# Shaping a minibinder around a tryptophan loop

A tryptophan sits beside a valine on a loop of the target, a DUF4873 domain-containing protein from Streptomonospora litoralis. Nearby strands carry charged and polar side chains. The starting design was a helical minibinder of 72 residues. All structures and binding effects described here were computed, not measured.

Target sequence: MSGMGDGEEEYRGPATLVAGGVEASVEAHLAGHFDPLVGAYRWVGRVSPDPAADAAYAAGDTAVVLRTPEGHEGEGRLAEANVWGGYRVVGTGTPPFAVPHVVPGED

Starting binder: SNARDERILERFIRLFERFKIPNGLRFIRRLRRKGYSPRDIIEILKYEREKYDYVPPDMAREIDEIFDAFDQ

Each step made one or two replacements in the template, meaning the best design so far, and was compared with it. Replacements are always in the binder, and target residues are labelled as such.

## The third helix and the aromatic contacts

The first step was L45→I in helix 3, where leucine packed against target V83 and W84 and made a backbone hydrogen bond to the latter. Predicted affinity fell, and the replacement was dropped. No reliable binding arrangement emerged, perhaps because branching near the backbone fits this spot poorly.

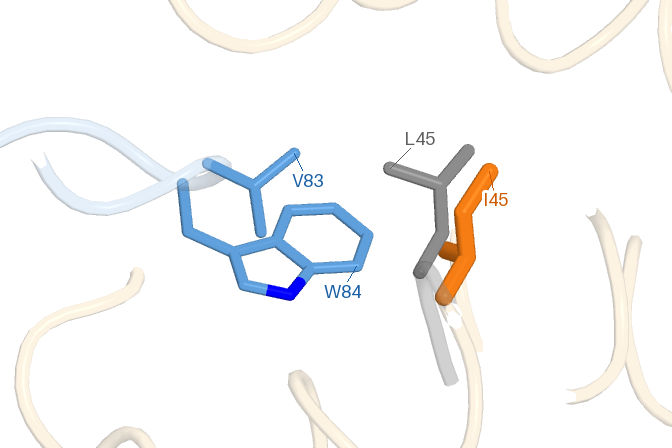
L45→I beside target V83 and W84, with the old side chain in gray, the new one in orange and target residues in blue. The close-ups each come from a single predicted structure, whose polar contacts are dashed; the description keeps to bonds found in a majority of the models.

Further along that helix, K51→E reversed the charge of a residue that grazed target R46. It was predicted to be tolerated, without gain, so the template stayed. Glutamate hydrogen-bonded to that arginine through its backbone, with no salt bridge evident.

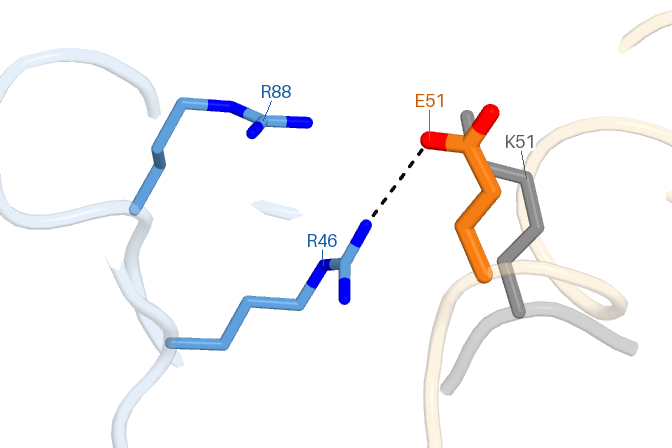
K51→E near target R46 and R88.

F16→V + F27→Y altered a helix 1 ring lying against target W84 and a helix 2 ring against target V83. The pair was predicted to be severely damaging and was discarded. The complex could not be modelled with confidence. Lost bulk or a buried hydroxyl could each be responsible.

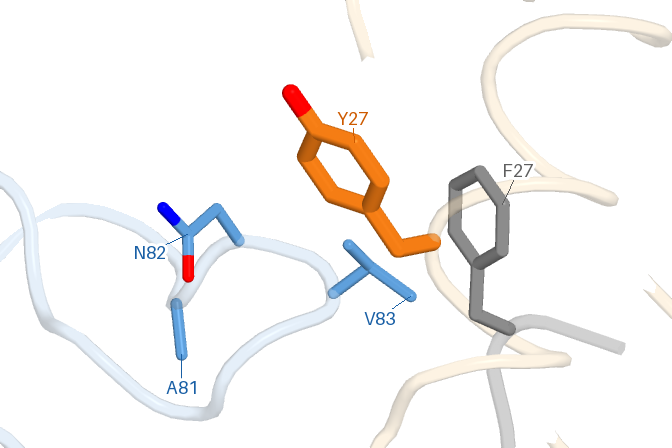
F27→Y near target A81, N82 and V83.

## The strand-facing loop and other positions

Y54→N shortened a loop residue that lay across target E27, A28, H29 and S48, hydrogen-bonding to the backbone of target A28 and H29. Predicted affinity rose, and this became the template. Asparagine touched only target S48, and binder L45 lost its hydrogen bond. The contacts do not explain the gain, though a smaller residue may let the loop settle more easily.

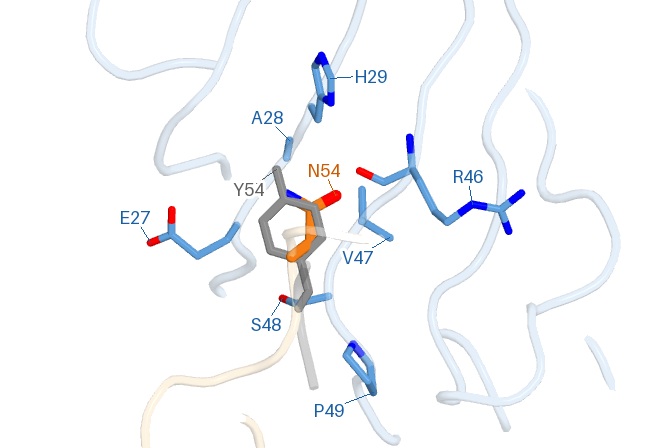
Y54→N among target E27, H29, R46 and S48.

R18→K + N54→P combined a helix 1 position lacking stable target contact with the asparagine resting on target S48. This design far outperformed the template in silico and replaced it. K18 made no lasting contact, but proline packed against target E27, H29, R46, V47 and S48. Binder D53 gained packing and a salt bridge with target R46, plus a hydrogen bond to target N82. Proline plausibly stiffened the loop in a useful shape, although its effect was not isolated.

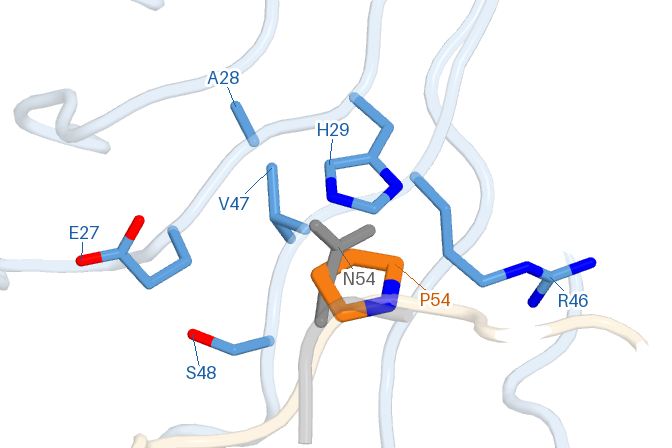
N54→P against target E27, H29, R46, V47 and S48.

Y47→E changed a helix 3 residue with no persistent target contact. It underperformed in silico and was set aside. Glutamate made none either, and new packing by binder Y52 and F67 does not account for the decline.

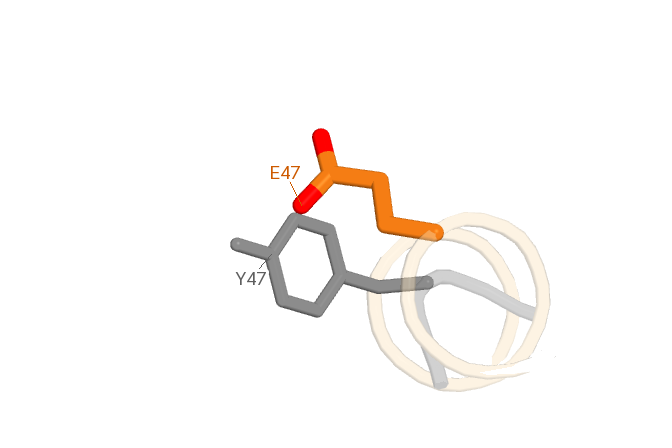
Y47→E, with no target residue close enough to be drawn.

## Around the valine and tryptophan

In F27→M + E48→D, both old residues touched target V83, and E48 also reached target W84. Predicted affinity fell sharply, and neither was kept. Both new residues still met the valine, but D48 no longer reached the tryptophan, and binder D53 shifted its packing from target R46 to W84. The shorter acid and more flexible methionine may have enclosed the target loop less well.

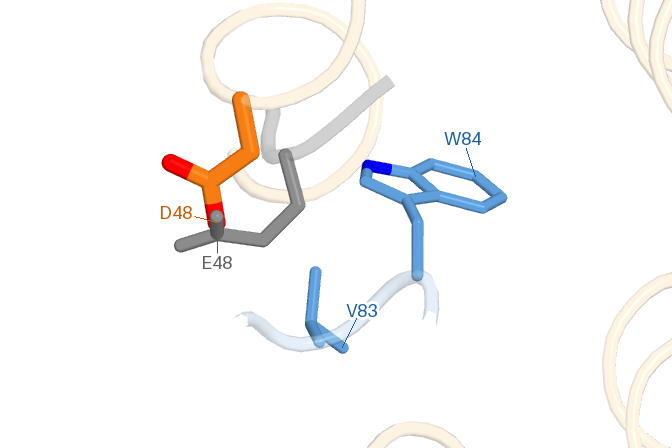
E48→D beside target V83 and W84.

F12→Y + R49→Y replaced two residues that packed on target W84. The result was far weaker in silico, leaving the template unchanged. Both tyrosines kept that contact and binder L45 regained its hydrogen bond, but binder D53 stopped packing on target R46. Extra bulk around the tryptophan may have disturbed the fit.

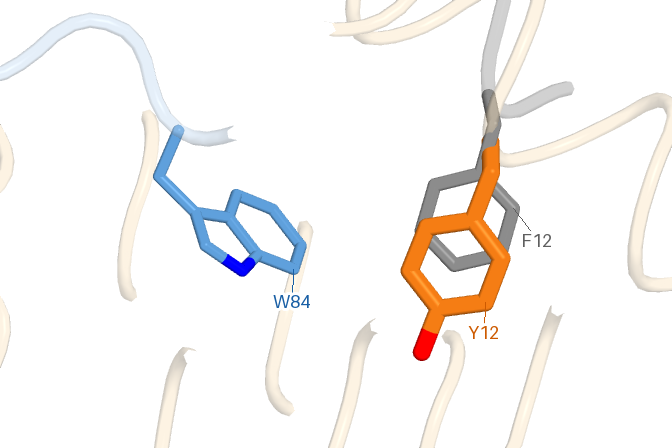
F12→Y next to target W84.

Next came F27→H, at the ring covering target V83. It was predicted to be highly damaging and was rejected. Histidine still touched the valine, while binder D53 again lost its packing on target R46. A polar ring is probably a poor partner for valine's methyl groups.

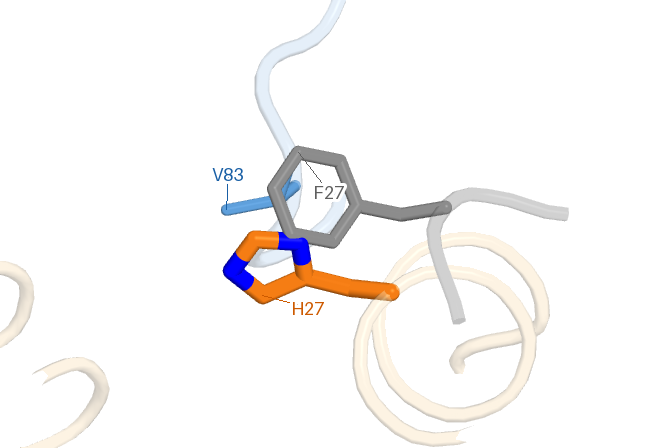
F27→H against target V83.

G24→L + I63→M changed a helix 2 glycine, whose backbone hydrogen-bonded to that of target V83, and a helix 4 residue touching target W84. Predicted affinity dropped steeply, so the template stood. No dependable pose was found. A side chain at 24 may block the close backbone approach, though methionine could also have contributed.

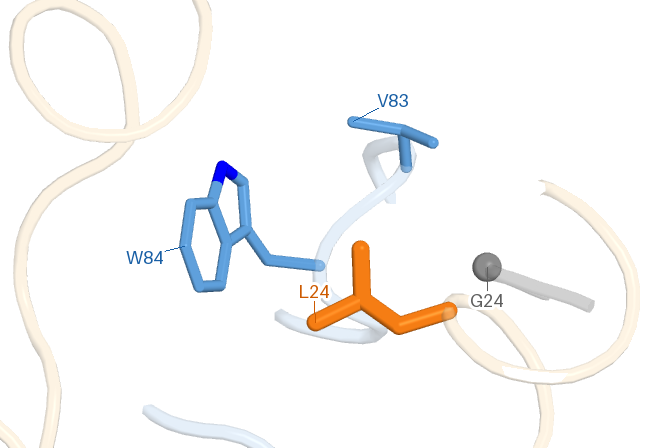
G24→L near target V83 and W84.

K20→Q + I63→V involved a loop lysine brushing target D54 and the same isoleucine on target W84. The pair underperformed badly in silico and was abandoned. Glutamine made no steady contact, while V63 still touched the tryptophan, joined by binder F67. Losing a charge attraction or loosening the pocket might explain the result.

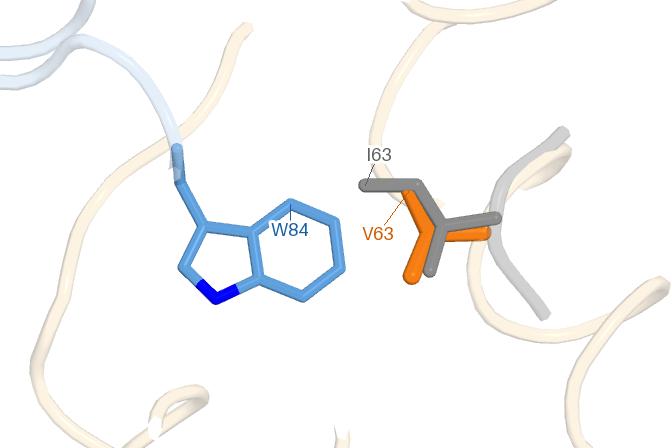
I63→V beside target W84.

G24→I + P54→Q altered both the glycine bonded to target V83 and the proline seated on the target's strands. It was predicted to be very damaging and went no further. As with leucine at 24, the binder's placement was uncertain, which fits a need for glycine, but the loss of proline confounds that reading.

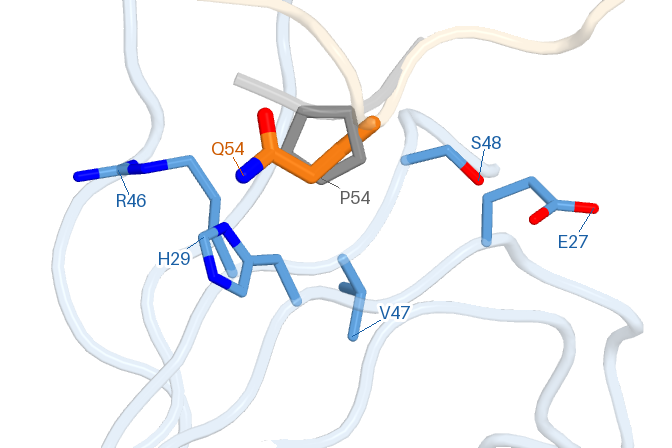
P54→Q near target E27, H29, R46, V47 and S48.

F16→M + R49→I exchanged two neighbours of target W84. Predicted affinity fell heavily, and the template was retained. Methionine held no stable contact, while isoleucine packed on the tryptophan and made a backbone hydrogen bond to it. The binder shifted, its I21 leaving target P49 and its N23 losing a hydrogen bond to target A81. The original pair may help hold the binder's orientation.

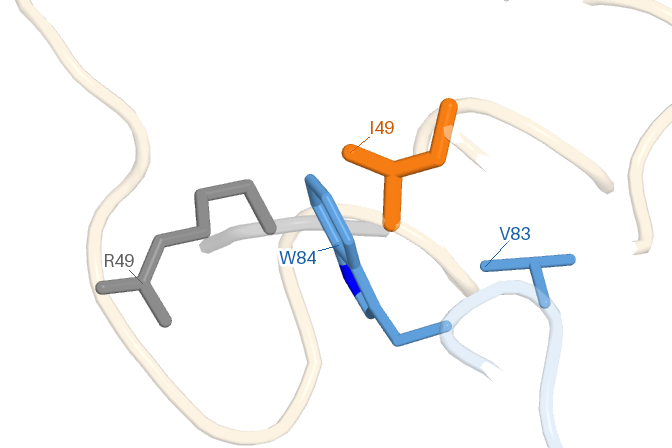
R49→I beside target V83 and W84.

In helix 2, P22→L + F27→W changed a proline without steady target contact and the ring on target V83. The design underperformed in silico and was not adopted. Leucine made no regular contact, and the new indole stayed on the valine. The ring may have been oversized, or proline may have helped start the helix.

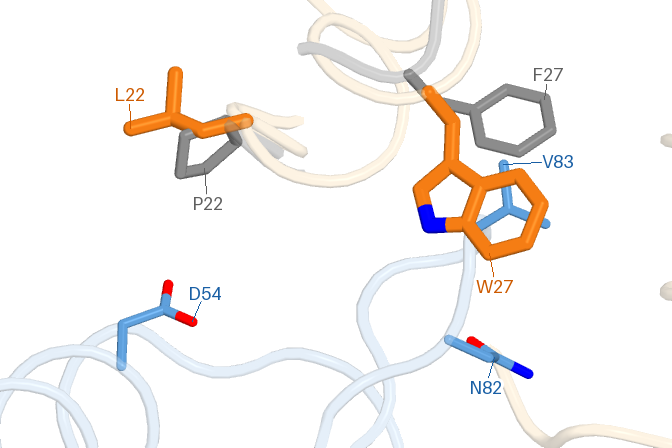
P22→L and F27→W near target D54, N82 and V83.

## The loops and the rim of the pocket

Y52→H + V55→I flanked the binder's P54. By then Y52 only skimmed target H29, while V55 packed on target W84. The pair was predicted to be advantageous and became the template. H52 made a backbone hydrogen bond to target H29, and I55 kept the tryptophan contact as binder F12 lost it. A better-seated loop or fuller hydrophobic packing could underlie the gain.

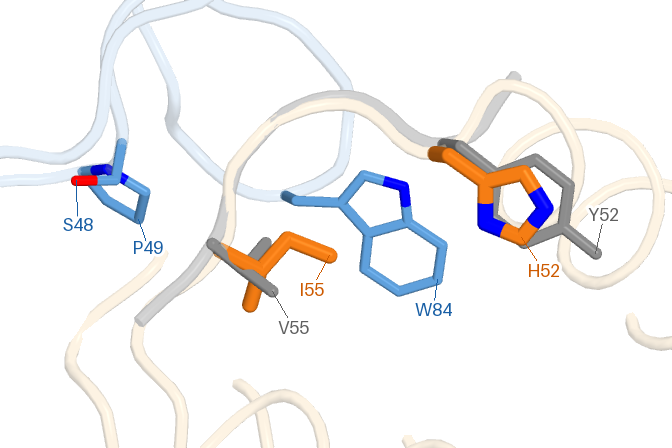
Y52→H and V55→I near target S48, P49 and W84.

M59→Y enlarged a helix 4 residue lying on target W84. Predicted affinity hardly moved, and methionine stayed. Tyrosine kept that contact, hydrogen-bonded to the tryptophan's backbone and reached target P49, which binder I21 left. These changes may have offset each other.

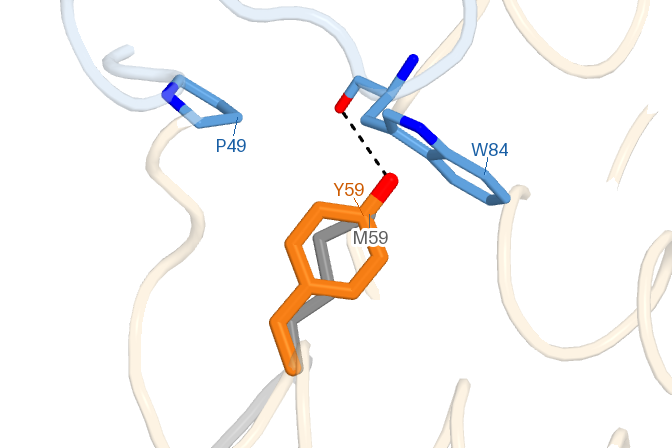
M59→Y against target P49 and W84.

I21→Q + F27→V replaced a loop residue spanning target P49 and W84, along with the ring on target V83. The combination was predicted to be damaging and was not carried forward. Glutamine kept only the tryptophan contact, and V27 still met the valine. Both replacements reduced nonpolar surface, a likely cost.

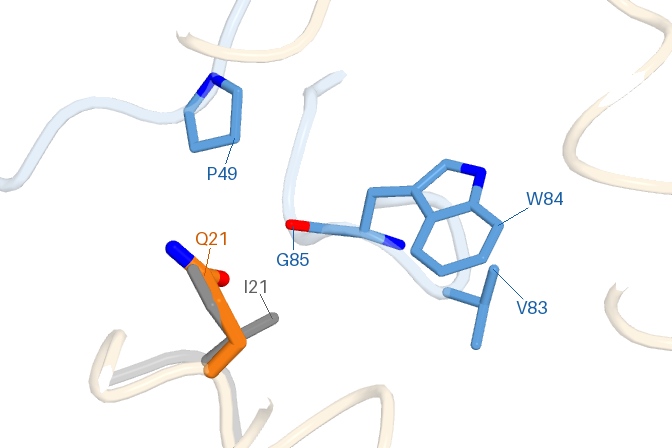
I21→Q near target P49, V83, W84 and G85.

R49→I was then tried alone, at an arginine now only lightly touching target W84. Predicted affinity fell sharply, so arginine remained. Isoleucine packed on the tryptophan, leaving the loss unexplained by contacts. Arginine may instead support the binder's helix or complement this acidic target.

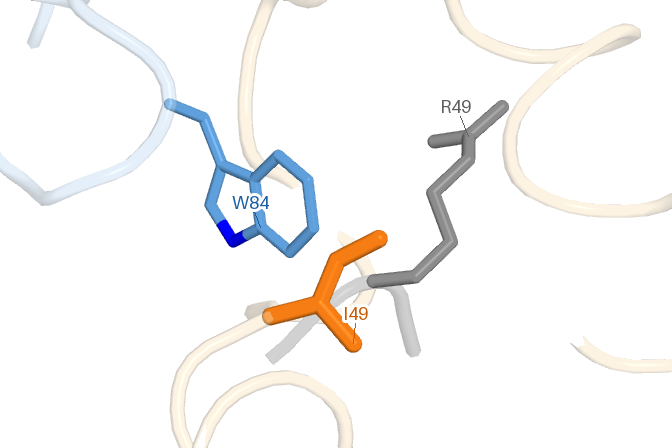
R49→I next to target W84.

L15→F + I44→L changed residues in helices 1 and 3 that had no sustained target contact. The pair was predicted to be neutral and was not kept. F15 grazed target W84 and L44 stayed clear, while binder N23 gained packing on target V83 and I21 lost target P49. Both positions seem peripheral.

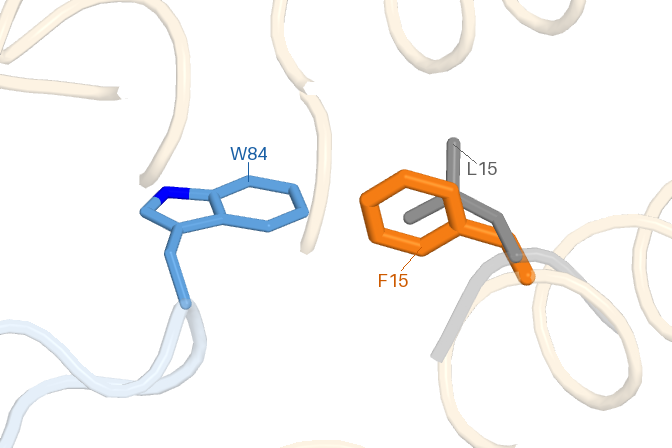
L15→F near target W84.

## What this target wants

The best design carried R18→K + Y52→H + Y54→P + V55→I. It far outperformed the start in silico, with a confidently modelled interface.

Final binder: SNARDERILERFIRLFEKFKIPNGLRFIRRLRRKGYSPRDIIEILKYEREKHDPIPPDMAREIDEIFDAFDQ

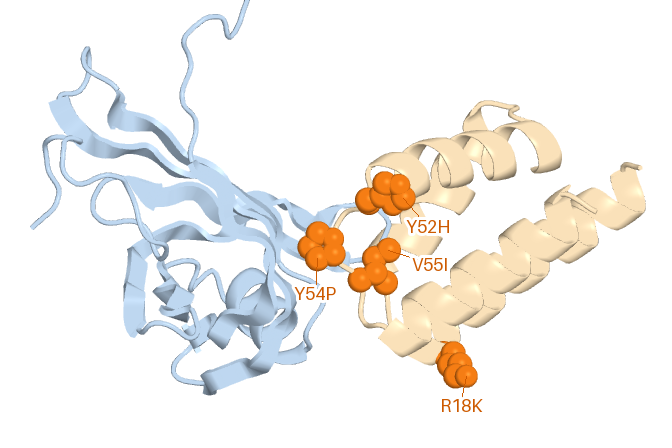
The final complex, with the target in pale blue, the binder in pale orange and side chains that differ from the start as orange spheres.

The predictions favor a largely hydrophobic pocket around target W84, built from binder F16, I21, L45, I55, M59 and I63, with E48 alongside. For target V83 they favor phenylalanine at binder 27 and a close backbone hydrogen bond from glycine at 24, with binder N23 bonding to the backbone of target A81 and N82. Against the strands they favor a compact proline at binder 54, an acid at 53 to pair with target R46, and a backbone bond from H52 to target H29.

They disfavor a polar ring at binder 27, isoleucine at 45 or 49 and glutamate at 47. Bulky residues at 24 and smaller ones at 16, 48 or 63 also look risky, although these were only tried in pairs. Added contacts alone did not reliably raise predicted affinity.